# Substitutions in a minibinder against Rpo11

A binder for this site on Rpo11 has to cover nonpolar side chains that lie among charged ones, across both helices and strands. Burying a hydrocarbon surface is generally favorable, whereas taking water away from a charge without supplying a partner is costly. The target is the DNA-directed RNA polymerase subunit Rpo11 from the TACK group, and the design is a 69-residue minibinder with two helices.

Target sequence: MEVELRKLARNEVVIRLAGEDHTLGNLIAKMALRHPNVKMAAYTIEHPLNGSPVIRIITDGRKDSIVVLREVLSEARSLSLQLLKVLESRVKALKVEGSNV

Starting binder sequence: PSIEEMSEEEKVELKIKKLKKLIKKFDEDAELVKEYEKGSDKEKVMKKLDKVLEEILQLMKEIFEIMNN

A model of the two together, with the target as the first chain:
Amino acid sequence: MEVELRKLARNEVVIRLAGEDHTLGNLIAKMALRHPNVKMAAYTIEHPLNGSPVIRIITDGRKDSIVVLREVLSEARSLSLQLLKVLESRVKALKVEGSNV
Amino acid sequence: PSIEEMSEEEKVELKIKKLKKLIKKFDEDAELVKEYEKGSDKEKVMKKLDKVLEEILQLMKEIFEIMNN
Repeated sequence: MEVELRKLARNEVVIRLAGEDHTLGNLIAKMALRHPNVKMAAYTIEHPLNGSPVIRIITDGRKDSIVVLREVLSEARSLSLQLLKVLESRVKALKVEGSNV
Repeated sequence: PSIEEMSEEEKVELKIKKLKKLIKKFDEDAELVKEYEKGSDKEKVMKKLDKVLEEILQLMKEIFEIMNN
């Protein structure tokens, strides 16, 4: 996966995701919409036939768009950690319950 | 022990430990936002953010792959 971050303005940043599927891009866009300074976030394809997925984030301009993006990424990281804790608990439970003795 | 001697559950646990360590490393990059706000070398900060975003997205992809197995 290749990522290219472009700041277009104080209130606009674009993230290109080369070689990624739609699921992750849509997740990040939905997470960005949860941020109080984000007015619009969308996942799109630059070209229908061979374009890379692009996440576009438009903010209210009260914070620099890069600061807002970092806060969105911090939330995504927090979610990932929560998912890892769930996975770890399930794996530990399987090891205890997997005995046929 | 070698990786070939590990059970599938042990392989997943090892991957989870690696991913938790990567998440903690990501916390150490929190200073990038402070550097950007100060107006430091913005191009350098943007390149670091590219790398951080790649790592986060790769981490989330690997977690989803584990959950779908």

All structures and binding outcomes here are computed, and none is measured. Each step modifies the best design so far, called the reference, and is compared with it.

## Step 1: L49I

By the model's reckoning, the L49I variant is about as good a binder as the reference. The substitution moves a side-chain branch closer to the backbone of binder helix 2. Neither design is placed reliably on the target, so contacts cannot be compared, and the starting design stays.

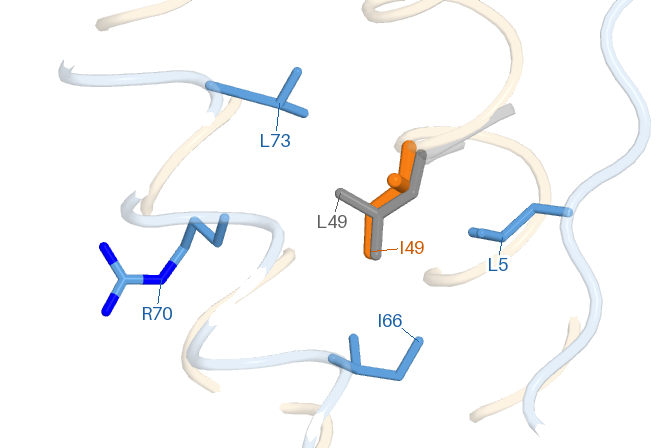
L49I near target L5, I66, R70 and L73, with the old side chain in gray, the new one in orange and target residues in blue. These views use one predicted model apiece and draw its polar contacts as dashes; the text follows the consensus of the predictions, so the two can differ.

## Step 2: Y36D

With Y36D applied, predicted binding is reduced. A small acid replaces an aromatic ring in binder helix 1, but both poses are uncertain and offer no explanation. Tyrosine is retained.

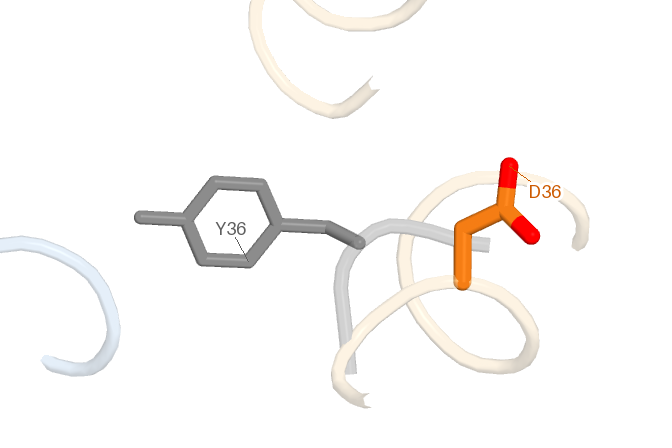
Y36D, with the old binder laid onto the new pose and no target residue close enough to draw.

## Step 3: V12I

The V12I variant shows greatly improved binding in the prediction. The binder now takes a defined pose, with I12 of helix 1 resting against target V91. One extra methylene may let the side chain fit this nonpolar spot better. V12I is carried forward in the new reference.

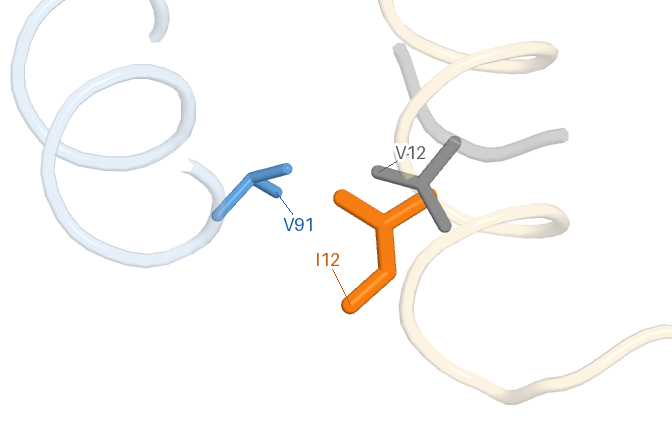
V12I beside target V91.

## Step 4: D27S

The predicted call for D27S is a large loss of binding. In the reference, D27 of binder helix 1 forms a salt bridge with target R77. Serine is shorter and uncharged, and the pose becomes uncertain, suggesting that the ion pair helps locate the helix. The substitution is dropped.

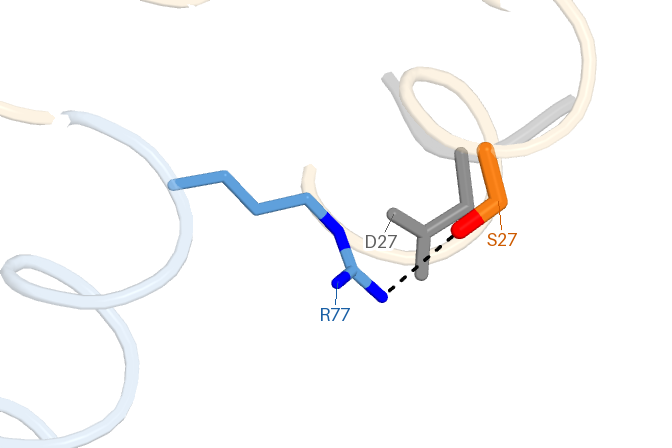
D27S beside target R77.

## Step 5: D27W

Introducing D27W into the binder sharply decreases its predicted affinity. The salt bridge to target R77 again gives way to an unreliable pose. Since both a small and a bulky neutral residue fail, the missing charge is the likely common cause. Aspartate stays.

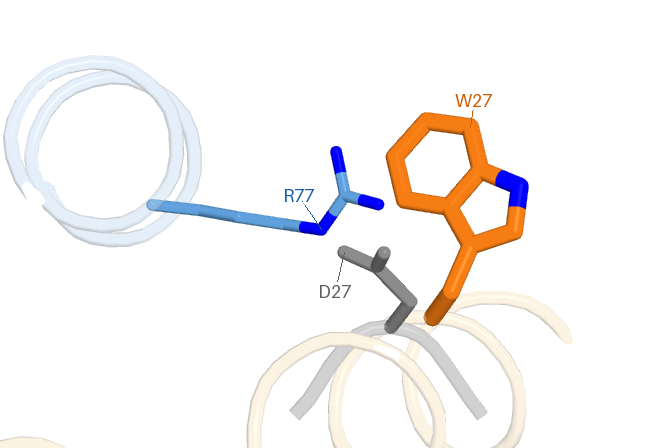
D27W beside target R77.

## Step 6: K20F+L53A

The K20F+L53A variant is modelled as a far weaker binder than the reference and is discarded. Binder K20 in helix 1 pairs with target E88, while binder L53 in helix 2 nestles among target V3, L5, I15 and L73. The variant lacks both the charge and most of the leucine side chain, and has no dependable pose. Either loss could be responsible.

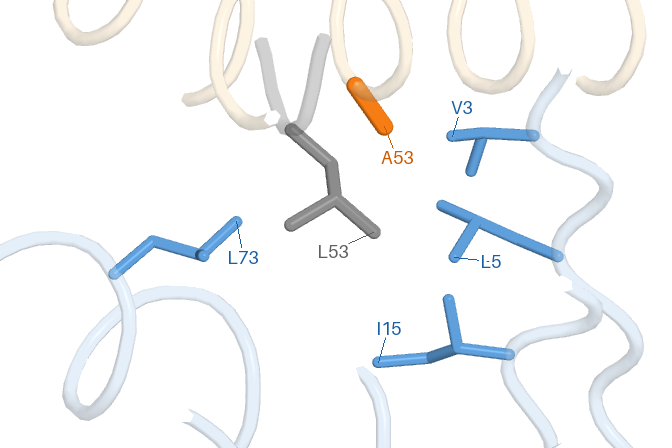
L53A among target V3, L5, I15 and L73.

## Step 7: E28N

With E28N applied, binding is expected to fall steeply, and the reference stands. Neither residue at this helix 1 position keeps a steady hold on the target. Elsewhere, among other shifts, binder F26 and L49 leave target L73 and L69, respectively, while binder K20 gains target L84. The contacts do not clearly explain so large an effect.

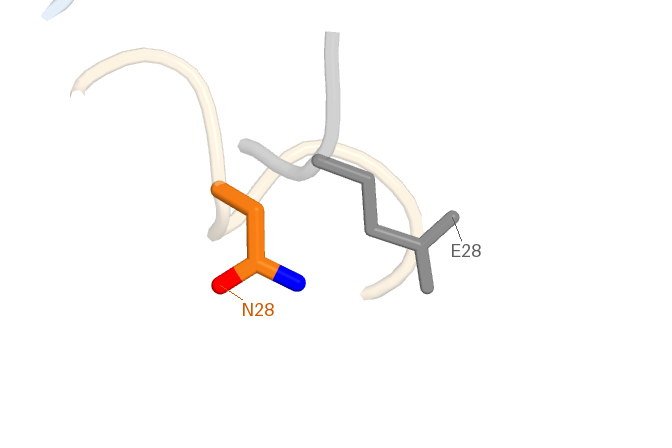
E28N, with the old binder overlaid on the new pose and no target residue near enough to show.

## Step 8: L49I

On the present reference, the L49I variant shows greatly reduced computed binding and is not kept. Binder L49 lies against target L5, I66 and L69, whereas isoleucine leaves the pose unresolved. Its branching may suit this patch poorly, a cost perhaps hidden in step 1, when there is no defined pose to lose.

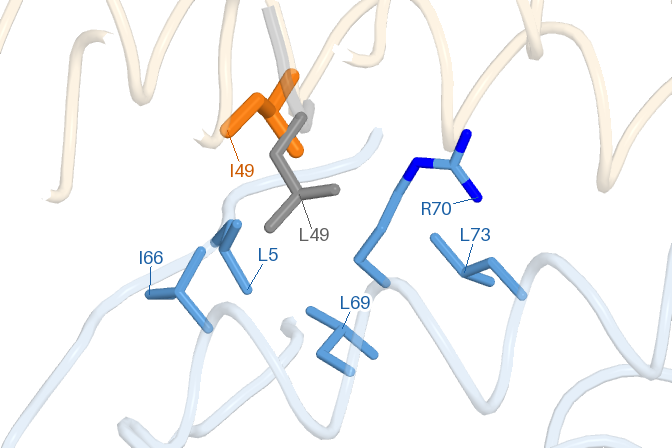
L49I near target L5, I66, L69, R70 and L73.

## Step 9: K15Q

For K15Q, the prediction is much stronger binding. Lysine at this helix 1 position has no steady partner, but glutamine lies against target L87, where a neutral side chain is plausibly easier to bury. Binder E8 also gains a salt bridge to target R90, and binder K42 no longer sits near the like charge of target K7, although some packing is lost elsewhere. K15Q joins the reference.

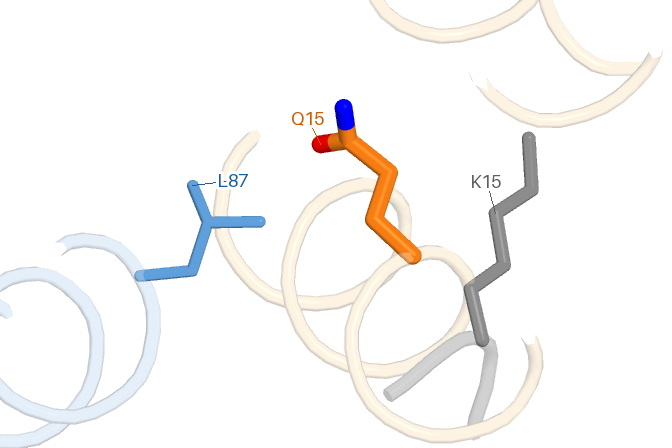
K15Q beside target L87.

## Step 10: A30Q+V33Y

Introducing A30Q+V33Y into binder helix 1 leaves predicted affinity about unchanged. Q30 keeps alanine's contact with target R70 and adds a hydrogen bond to its backbone. Y33 retains target I66 and R70 and trades V67 for L69 and L73. Binder E37 gains a salt bridge to target R70, but binder Y36 loses its hydrogen bonds to target K7 and D64. Gains and losses may cancel, and the pair is not adopted.

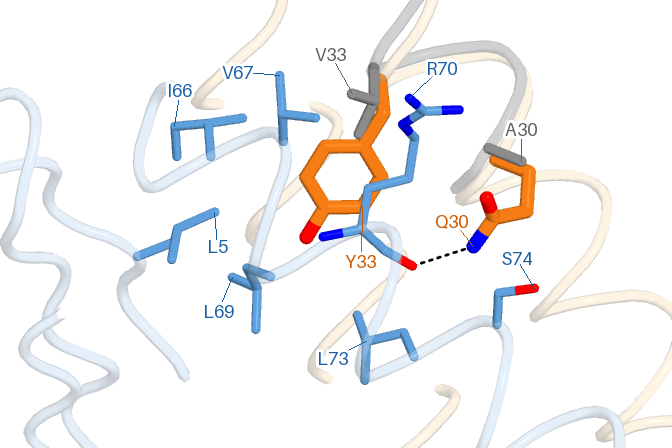
A30Q+V33Y with nearby target residues, including I66, V67, L69, R70 and L73.

## Step 11: D27N

By the model's reckoning, the D27N variant is a far weaker binder than the reference, which stays. Asparagine has nearly the shape of aspartate and still hydrogen-bonds to target R77, but the salt bridge is gone, as is the contact of binder I23 with that arginine. This close comparison strengthens the inference that position 27 needs its negative charge.

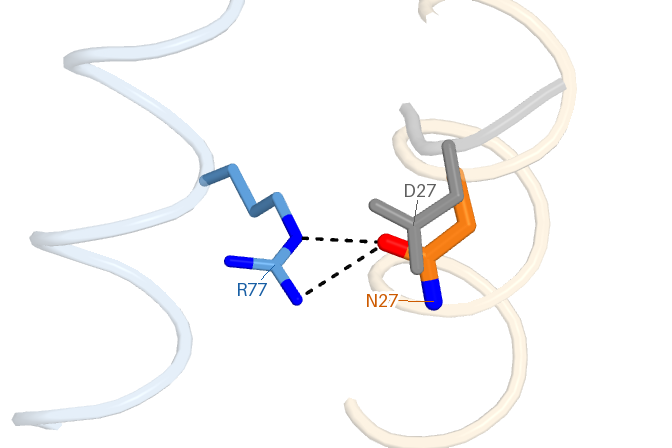
D27N beside target R77.

## Step 12: F26W

With F26W applied, modelled binding is greatly reduced. F26 in binder helix 1 covers target L73, A76 and R77. Tryptophan loses A76, and binder I23 and V33 also give up contacts, so the larger ring may keep the helix from seating closely. Phenylalanine is retained.

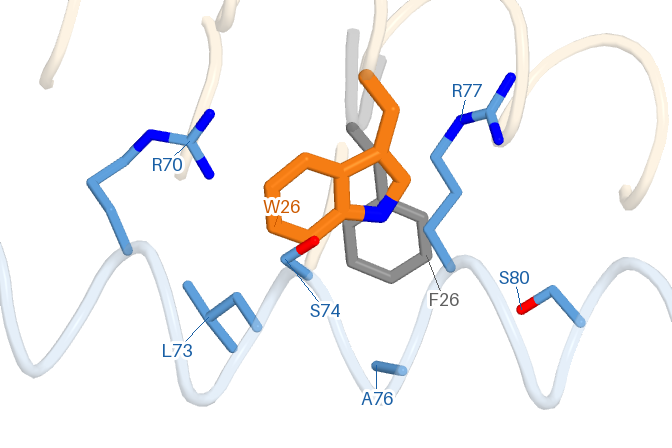
F26W with surrounding target residues, including L73, A76 and R77.

## Step 13: E28N+D50S

The E28N+D50S variant shows improved predicted binding and becomes the reference. Binder position 28 still has no steady partner. In helix 2, S50 keeps aspartate's hydrogen bond to the backbone of target L5 but sheds its packing against target E4 and L5. Binder M46 gains target R6, binder L53 gains target L73, and binder E54 hydrogen-bonds to the backbone of target V3.

A small neutral residue near the acidic target E4 may let helix 2 settle along the strand. However, D50S is never tested alone, and E28N alone is tested on an earlier reference, so the credit belongs to the pair.

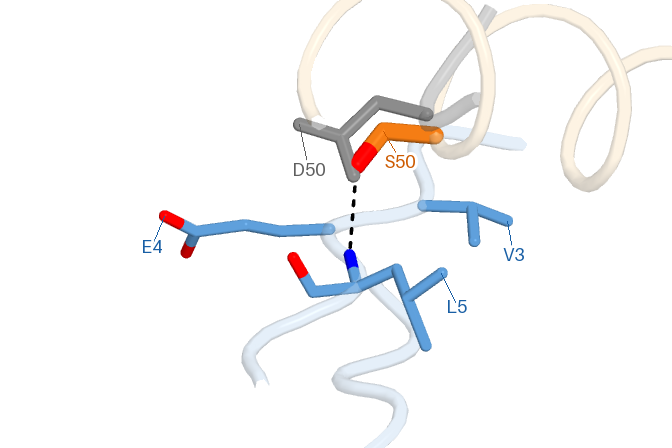
D50S beside target V3, E4 and L5.

## Step 14: L22E

The predicted call for L22E is much weaker binding. Leucine in binder helix 1 only grazes target S80, and glutamate makes no lasting contact. Farther along, binder E8 loses its salt bridge to target R90, and binder I12 shifts from target L87 and R90 to V91. The cost may be indirect, through the binder's own packing, and leucine stays.

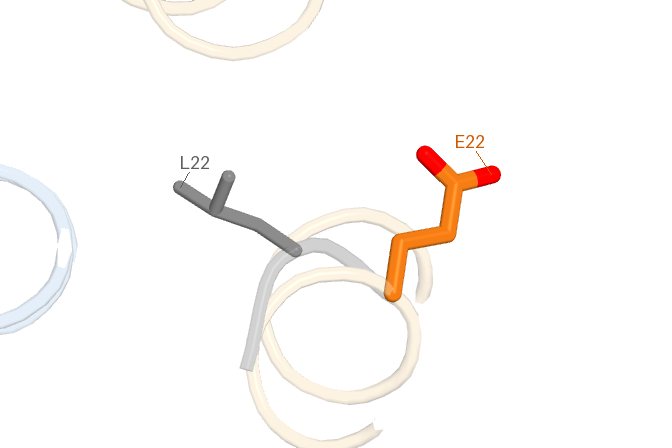
L22E, with the old binder superposed on the new pose and no target residue within drawing range.

## Step 15: L57P

Introducing L57P greatly decreases computed affinity. L57 in binder helix 2 touches target M1, V3, L24 and I28, of which proline keeps only I28. Proline also lacks the amide hydrogen that a helix uses, so lost packing and helix distortion probably both contribute. The reference is unchanged.

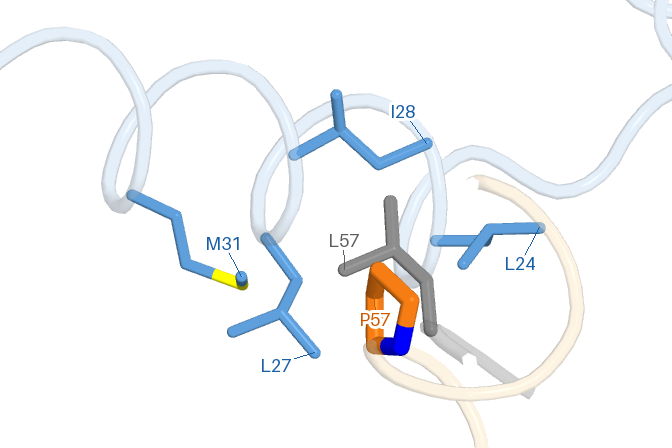
L57P near target L24, L27, I28 and M31, with the old binder laid onto the new pose.

## Step 16: E8I+I12F

The model rates the E8I+I12F variant about as good a binder as the reference, which stays. In binder helix 1, I8 gives up the salt bridge to target R90 and only brushes target L94. F12 keeps isoleucine's contacts with target L87 and R90 and adds V91 and L94. The broader ring may offset the lost ion pair, but the effects are not separated.

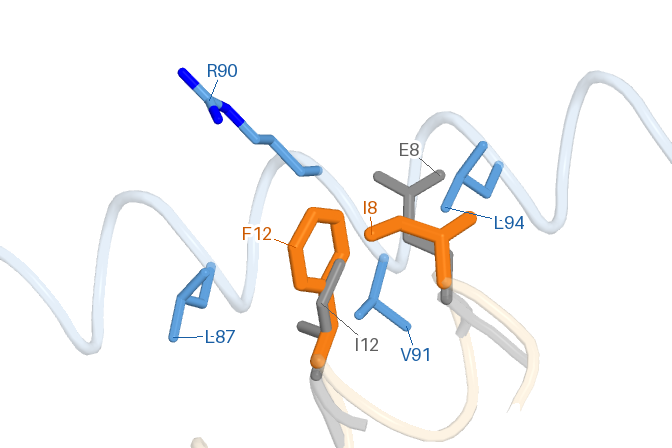
E8I+I12F near target L87, R90, V91 and L94.

## Step 17: Y36H

With Y36H applied, binding is predicted to drop sharply. Binder Y36 hydrogen-bonds to target K7 and D64 and rests on target D64 and I66, while histidine holds none of these. Because the hydrogen bonds vanish in step 10 at no net cost, the ring's reach to I66 may also matter. Tyrosine is kept.

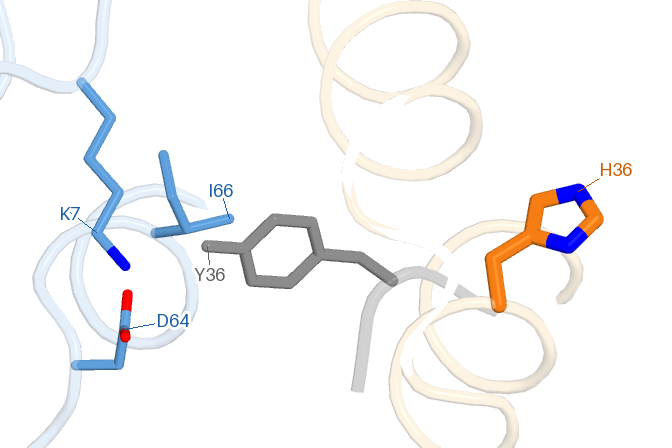
Y36H near target K7, D64 and I66.

## Step 18: D29S

The D29S variant shows essentially unchanged binding in the model and is not carried forward. Aspartate in binder helix 1 only skims target R70 and L73, and serine skims L73 alone. Despite some rearranged contacts elsewhere, this peripheral acid appears dispensable, unlike binder D27.

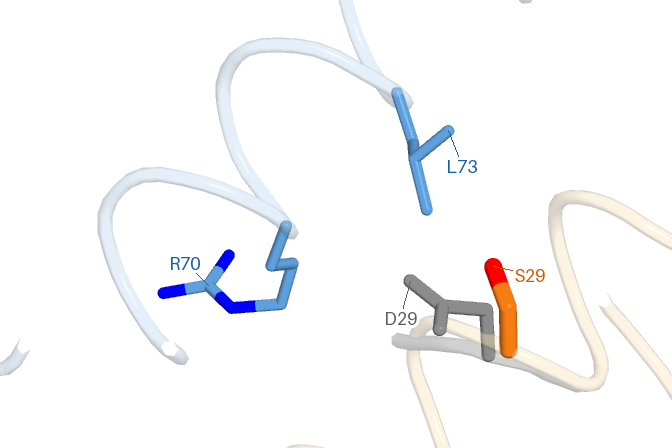
D29S near target R70 and L73.

## Step 19: E8P+L22M

For E8P+L22M, the prediction is a large reduction in binding, and the reference stands. Binder P8 loses glutamate's salt bridge to target R90 and its contact with L94, while binder M22 loses leucine's faint touch on target S80. Binder I12 and Q15 both leave target L87. The start of helix 1 may be displaced, though neither substitution can be blamed alone.

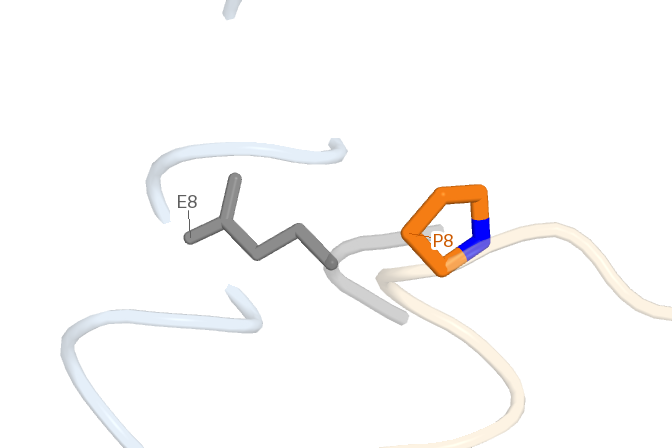
E8P, with the old binder overlaid on the new pose and no target residue close enough to draw.

## The final design and what the target favors

The best design is V12I+K15Q+E28N+D50S, reached in step 13. It has a confidently modelled interface and is predicted to bind far better than the start.

Final binder sequence: PSIEEMSEEEKIELQIKKLKKLIKKFDNDAELVKEYEKGSDKEKVMKKLSKVLEEILQLMKEIFEIMNN

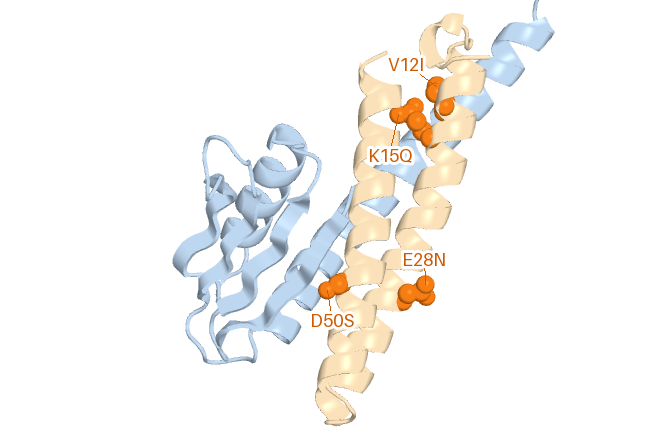
The final complex, with the target in pale blue, the binder in pale orange and side chains that differ from the start as orange spheres.

The predictions favor a nonpolar stripe on binder helix 1 that follows the target helix from I66 to V91. They prefer isoleucine to valine at binder position 12, glutamine to lysine at 15, phenylalanine to tryptophan at 26, and tyrosine to histidine or aspartate at 36. Binder I16, L19 and I23 also line this stripe but are untested. Among the flanking charges, the best supported is an acid at binder position 27 facing target R77. Binder E8 and K20 pair with target R90 and E88, respectively, though their contributions are not isolated.

On binder helix 2, the predictions favor leucines at 53 and 57 against the nonpolar patch around target V3, along with leucine at 49. Serine at binder position 50 is favored in combination with N28. They disfavor neutralizing binder D27, charging position 22, enlarging the ring at 26 and placing proline in the contact face of helix 2. Even substitutions that look conservative can carry a large predicted cost here, so side chains need to match the target in both shape and charge.